The target is a DNA-binding response regulator of the OmpR family, from Sphingobacteriaceae.

Target sequence: MKRILVIEDDQDIADIVEYALTEKYMVQTQTDNNLILNSIENFTPDLIMLDNQLGQKNAPEIIKQIKSVDAYKNIPFVLFSGHHDIKRIAIEIDADAYLAKPFSLVDLYSCIDLVLTDCA

Starting nanobody, numbered sequentially along the chain: EVQLQASGGGFVQPGGSLRLSCAASGSISVYSEIGWFRQAPGKEREFVSAIKTDSSGSSYYADSVKGRFTISRDNSKNTVYLQMNSLRAEDTATYYCAPGFILRSRGGSDYWGQGTQVTVSS

Structure prediction before any mutation:
Amino acid sequence: MKRILVIEDDQDIADIVEYALTEKYMVQTQTDNNLILNSIENFTPDLIMLDNQLGQKNAPEIIKQIKSVDAYKNIPFVLFSGHHDIKRIAIEIDADAYLAKPFSLVDLYSCIDLVLTDCA
Amino acid sequence: EVQLQASGGGFVQPGGSLRLSCAASGSISVYSEIGWFRQAPGKEREFVSAIKTDSSGSSYYADSVKGRFTISRDNSKNTVYLQMNSLRAEDTATYYCAPGFILRSRGGSDYWGQGTQVTVSS
């Protein structure tokens, strides 16, 4: 069963995404930006979902931190955000995919399945 | 689940035109975006163009195809089109359509189907 780490500082959004995904995947959420690397080490995700707005930090900063660790740099990631320019941001940080909020369950599952299958 | 099938490829000379079709087995609006991707031999699959399925119909293009390719849709036929003009040898590839929120391919999946071959050669 594939393992999805959801990095989202809004607990309500994190809970909704976790609830939607737990039928098909093992899911862990992380709402504290200071604990992201610990979560990756302990959970060993197959895919990271990353919100663009993470309190004080943004997705480019977080991805730079993750990719600085060789063991984590090849983990595929999906950017999700309500930002009007999310596609440009996702391309700039080399995301595997993006999901514009609000997104449907069909888009969510298709996105994750395609990214995970393509990386297999 | 709505399946997407690309067609309309062929052989053309440099400077020629082709129109590709992406036919859906159901409503294309189930996905928020539909996109075109291409893969040349020995290369990774790359993004070409995408179109939003909402009323805005906003479209996006890779820099390498801007001004030459036009993406469009016909909701009544559940089909997305890619009009390719001013074709160049570097446009030679197998073309695929998929939900447009996918940005890169790592080459490990049969999920993309057969695609449609476009060959630009004199």

All structures and binding outcomes here were predicted by computer, not measured.

Val30→Trp, in CDR1, scored above the starting design. Valine had only grazed target Val106 and Asp107, whereas tryptophan packed against Val106, and the binder's Tyr31 settled onto target Ser110. The larger side chain probably covered more nonpolar surface. This mutant became the template.

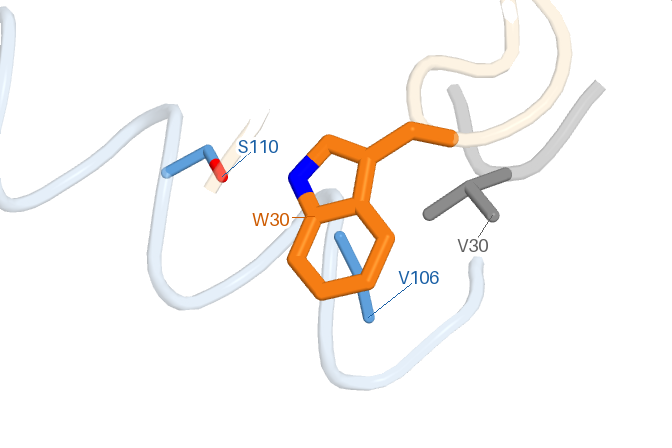
Val30→Trp beside target Val106 and Ser110, with the old side chain gray, the new one orange and target residues blue. The close-ups each come from a single predicted structure, whose polar contacts are dashed; the description keeps to bonds found in a majority of the models.

Tyr111→Arg, in CDR3, came out level with the template. Tyrosine had rested on target Leu114. Arginine kept that contact, reached Thr117 and formed a salt bridge with Asp113, but an exposed ion pair may be worth little in competition with water. The template stayed.

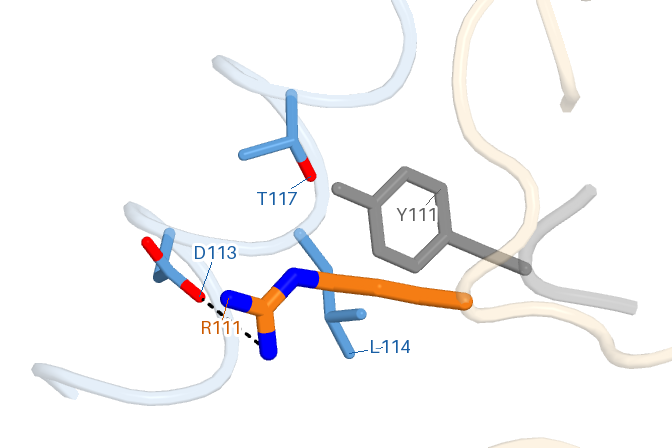
Tyr111→Arg with target Asp113, Leu114 and Thr117.

Phe101→Met/Leu103→Ser, both in CDR3, scored far below the template and yielded no reliable model of the complex. Phe101 had lain against target Tyr98, Asp107, Ser110 and Cys111, and Leu103 against Ala90, Ile91, Ala97 and Tyr98. A small polar serine would cover that nonpolar patch poorly, though either mutation could have been responsible.

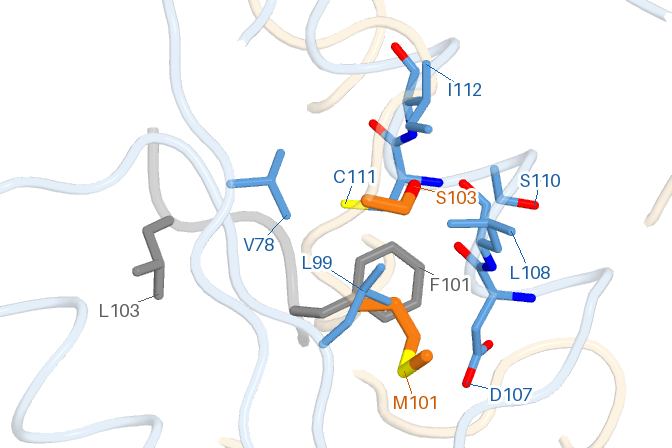
Phe101→Met/Leu103→Ser overlaid on the template's pose, near target Leu99, Asp107, Ser110 and Cys111.

Tyr31→Phe/Phe101→Gln came out behind in the prediction. Without its hydroxyl, binder residue 31 left target Ser110 and only brushed Asp107. Gln101 kept the backbone hydrogen bond and packing with target Tyr98, and hydrogen-bonded to Asp107, but no longer packed on Ser110 or Cys111. The binder's Ile102 picked up Cys111. Lost packing at either position could explain the decline.

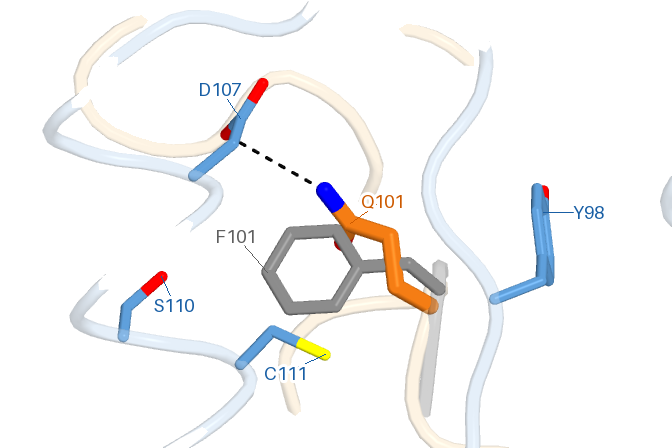
Phe101→Gln with target Tyr98, Asp107, Ser110 and Cys111.

Ala50→Asp/Ile102→Thr scored below the template. Asp50, in CDR2, gained a salt bridge with target Lys87, while the binder's Gly100 lost its backbone hydrogen bond to that lysine. In CDR3, Ile102 had packed on target Leu114, which the smaller, more polar threonine hardly reached. The new ion pair apparently did not make up for these losses.

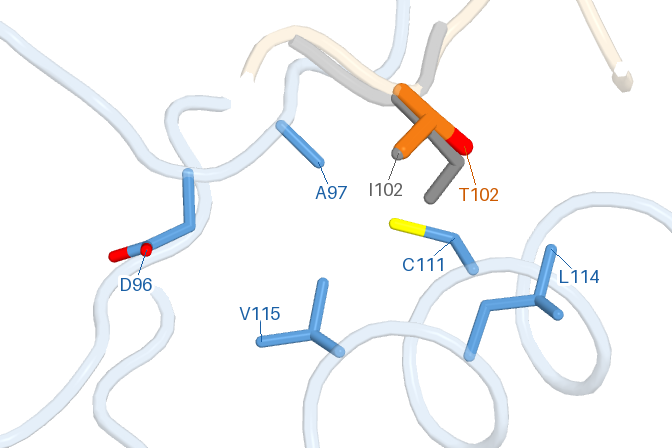
Ile102→Thr with target Asp96, Ala97, Cys111, Leu114 and Val115.

With Phe101→Leu/Arg106→Asp, the design fell far behind and could not be placed confidently on the target. Arg106, in CDR3, had formed a salt bridge with target Asp96, hydrogen-bonded to the Asn74 backbone and packed on Pro76. An aspartate might be repelled by this acidic region, although the Phe101 ring was removed at the same time.

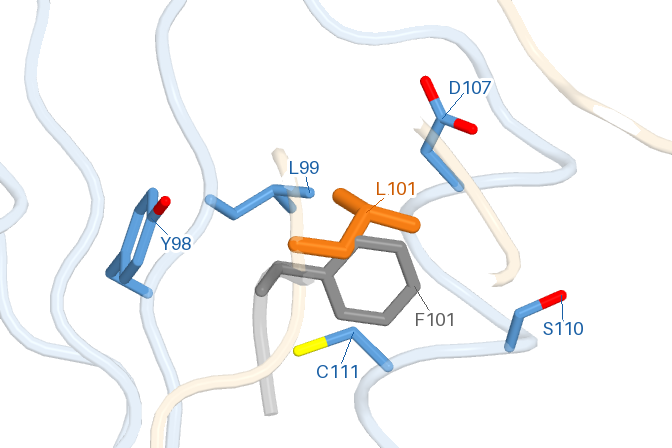
Phe101→Leu with target Tyr98, Leu99, Asp107, Ser110 and Cys111.

Phe101→Val/Arg104→Lys came out behind the template. Valine still packed on target Tyr98 and Cys111 but no longer on Asp107 or Ser110, and the binder's Tyr31 also left Ser110. Lys104, in CDR3, kept arginine's salt bridge to target Asp94 and backbone bond to Asp96, but lost the Asp96 salt bridge. Thinner coverage of the helix carrying Ser110 is one plausible cause.

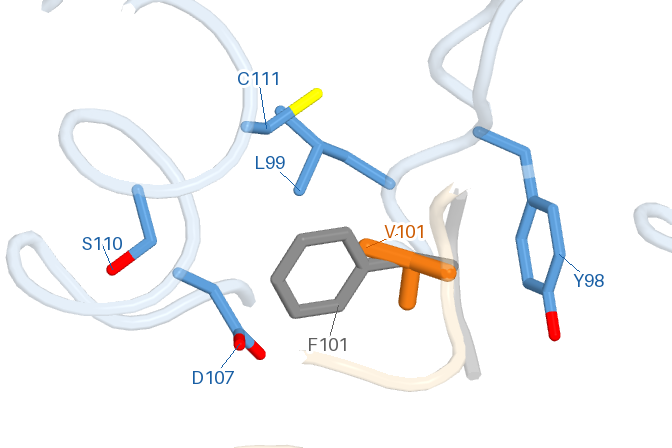
Phe101→Val with target Tyr98, Leu99, Asp107, Ser110 and Cys111.

Trp30→Leu/Tyr31→Arg scored below the template. Leu30 gave up the packing on target Val106 and made a backbone hydrogen bond to Ser104, while Arg31 took over Val106 and hydrogen-bonded to Ser110. Farther away, the binder's Glu33, Phe47 and Gly100 all lost their hold on target Lys87, suggesting that replacing the aromatic pair shifted the nanobody.

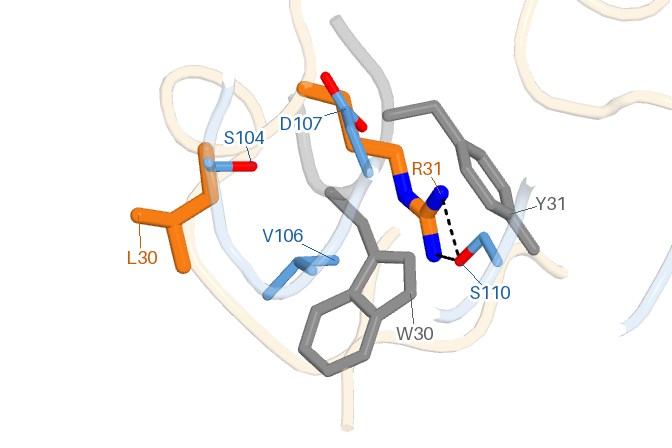
Trp30→Leu/Tyr31→Arg with target Ser104, Val106, Asp107 and Ser110.

Phe101→Gln/Tyr111→Arg came out ahead in the prediction. Gln101 retained the backbone bond to target Tyr98, packed on Tyr98 and Cys111, and hydrogen-bonded to Asp107, which a phenyl ring cannot do. Arg111 only skimmed target Asp113 and Leu114, but the binder's framework Trp112 now packed on Leu114. Binder Ile102 gained target Cys111 and Tyr31 moved from Ser110 to Val106, while Glu33 and Phe47 let go of Lys87.

Arg111 alone had made no difference, and Gln101 had scored lower alongside Phe31, so the gain may depend on the combination or on keeping Tyr31. Both mutations joined Trp30 in the new template.

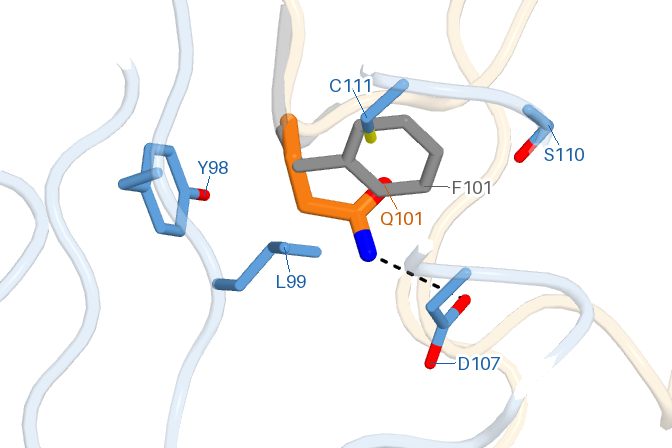
Phe101→Gln with target Tyr98, Leu99, Asp107, Ser110 and Cys111.

Leu103→Phe/Arg106→Lys scored far below this template. Phe103 kept leucine's contacts with target Ala90, Ile91 and Tyr98 and the backbone bond to Asp96, and spread onto Lys87, Asp96 and Ala97. The binder's Gln101, however, came away from target Cys111, so the ring may have displaced the loop. At position 106, neither arginine nor lysine made a lasting contact, leaving that mutation's role unclear.

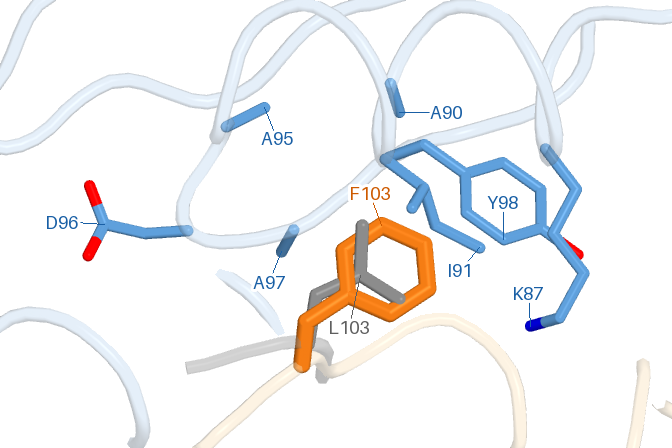
Leu103→Phe with target Lys87, Ala90, Ile91 and Ala95 through Tyr98.

Ala98→Met/Gly100→Leu finished far behind, without a dependable pose. The binder's Ala98 and Gly100, at the start of CDR3, had only lightly touched target Leu114 and Tyr98, respectively. Bulky side chains may not fit there, or the loop may need glycine's backbone freedom.

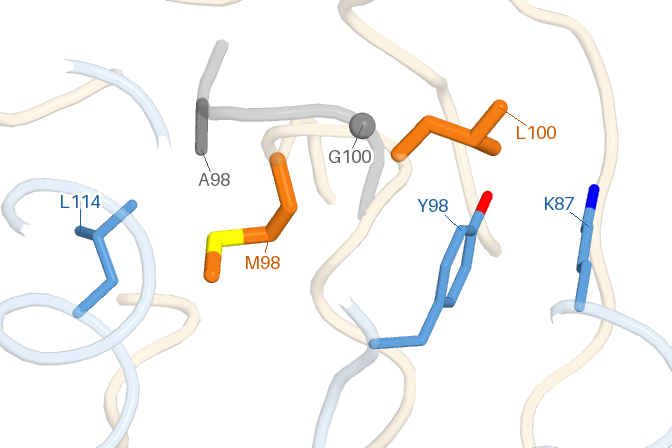
Ala98→Met/Gly100→Leu with target Lys87, Tyr98 and Leu114.

Tyr31→Gly/Glu33→Tyr also scored far below the template, and the model found no convincing binding arrangement. Tyr31 had packed on target Val106, and Glu33 had hydrogen-bonded to target Tyr98. Glycine removed a packing side chain and may have loosened CDR1, while tyrosine put a bulky ring in place of a carboxylate.

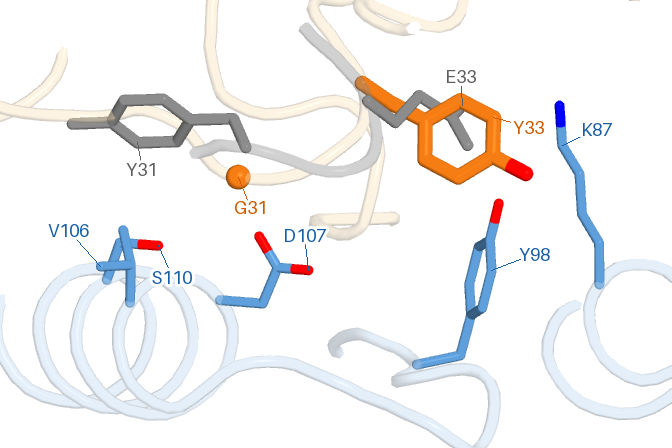
Tyr31→Gly/Glu33→Tyr with target Lys87, Tyr98, Val106, Asp107 and Ser110.

For Ala98→Gly/Arg106→Ser, the prediction put the mutant far behind and left its position on the target uncertain. Binder Ala98 had only grazed target Leu114, and Arg106 had no stable partner, so contacts do not explain the drop. A floppier CDR3 or the loss of positive charge near an acidic target could have contributed.

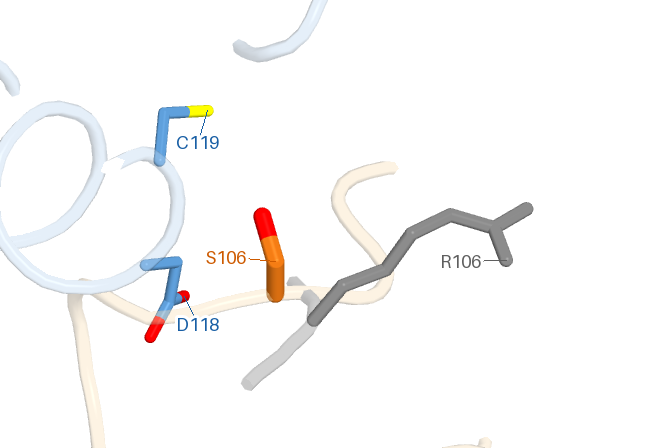
Arg106→Ser overlaid on the template's pose, near target Asp118 and Cys119.

Glu33→Gln/Ser105→Glu scored far below the template, again with no trustworthy pose. Glu33 had hydrogen-bonded to target Tyr98, a bond that neutral glutamine might make more weakly. Ser105 had no persistent contact, but a glutamate there would add negative charge to a CDR3 loop running past target Asp96 and Asp118.

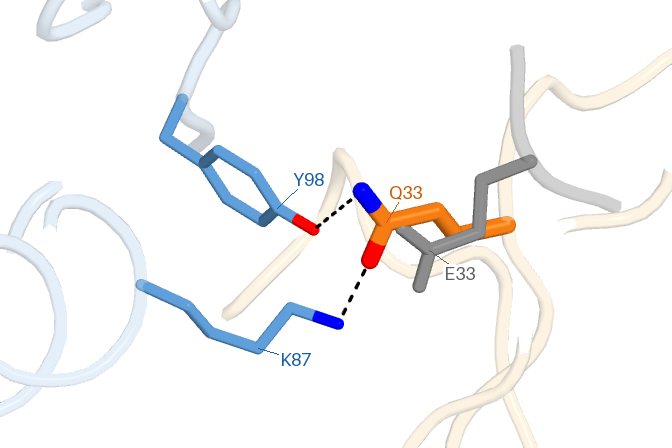
Glu33→Gln with target Lys87 and Tyr98.

Thr53→Met/Arg104→Phe scored above the template. Position 53, in CDR2, had no steady contact before or after. Phe104 gave up arginine's salt bridges to target Asp94 and Asp96 but kept the backbone bond and packing with Asp96. Further along the binder's loop, Ser105 hydrogen-bonded to the target Leu114 backbone and the Gly108 backbone to Asp118, although Arg111 came near the like-charged target Lys2. The loop may have seated better, but neither mutation was tested alone. Both were carried into the template.

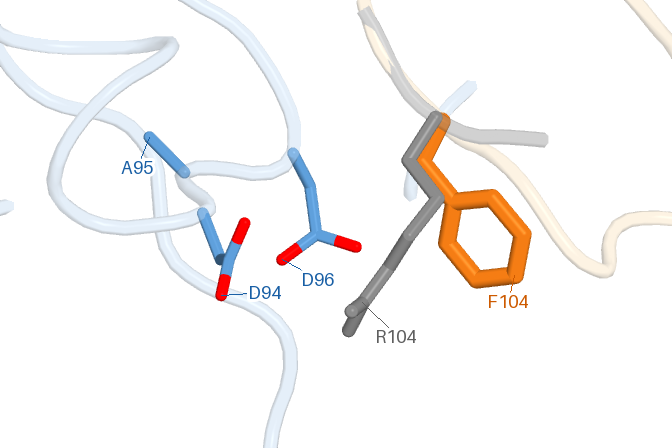
Arg104→Phe with target Asp94, Ala95 and Asp96.

Gln101→Phe/Arg106→Asn came out far behind in the prediction. The restored phenylalanine kept glutamine's contacts with target Tyr98 and Cys111 and added Leu99 and Asp107, but the binder's Pro99 lost its packing on Ser110 and Cys111. Arg106 had only brushed target Asn74 and Thr117, and asparagine brushed just Thr117. Phe101 had been accommodated in earlier templates, so the cause may lie in the changed loop or the lost charge.

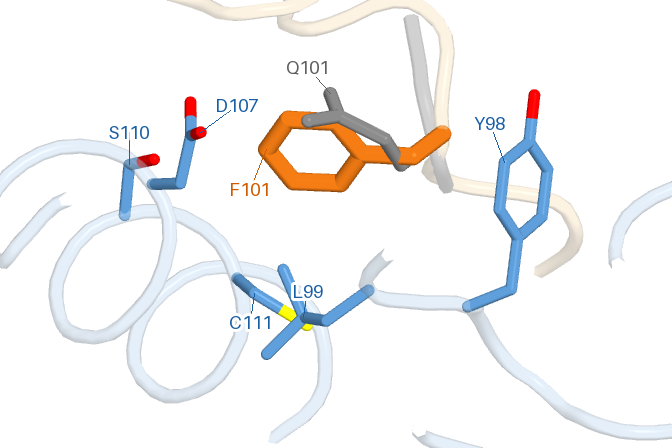
Gln101→Phe with target Tyr98, Leu99, Asp107, Ser110 and Cys111.

The best design overall carried Val30→Trp/Thr53→Met/Phe101→Gln/Arg104→Phe/Tyr111→Arg. It scored far above the starting nanobody, with a confidently predicted interface.

Final sequence: EVQLQASGGGFVQPGGSLRLSCAASGSISWYSEIGWFRQAPGKEREFVSAIKMDSSGSSYYADSVKGRFTISRDNSKNTVYLQMNSLRAEDTATYYCAPGQILFSRGGSDRWGQGTQVTVSS

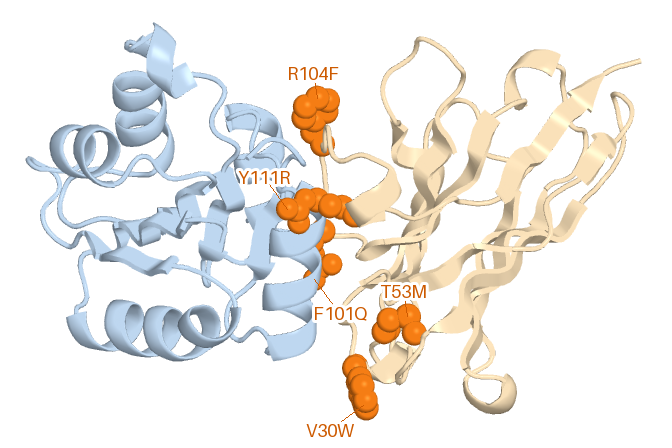
The final complex, with the target pale blue, the binder pale orange and side chains that differ from the start as orange spheres.

The predictions favor a CDR3 that pairs backbone to backbone with the target, binder residue 101 with Tyr98 and residues 103 and 104 with Asp96. Around this pairing, they favor leucine at binder position 103 against target Ala90, Ile91 and Tyr98, and nonpolar Pro99, Ile102 and Trp112 over the helix carrying target Cys111 and Leu114. Glutamine suited position 101 in the company of Tyr31 and Arg111, the latter ending up in salt bridges with target Asp113 and Asp118. In CDR1, they favor aromatic Trp30 and Tyr31 on target Val106, with Ser32 hydrogen-bonded to Asp107. Salt bridges to target Lys87, Asp94 and Asp96 proved dispensable.

The changes to avoid are less certain, because each came paired with another. The predictions disfavored shrinking Ile102, replacing Leu103, Tyr31 or Glu33, altering the small Ala98 and Gly100, and adding acidic residues to CDR3. Every mutant that replaced the binder's Arg106 scored far below its template, so that arginine is worth keeping even though it made little contact in the final model.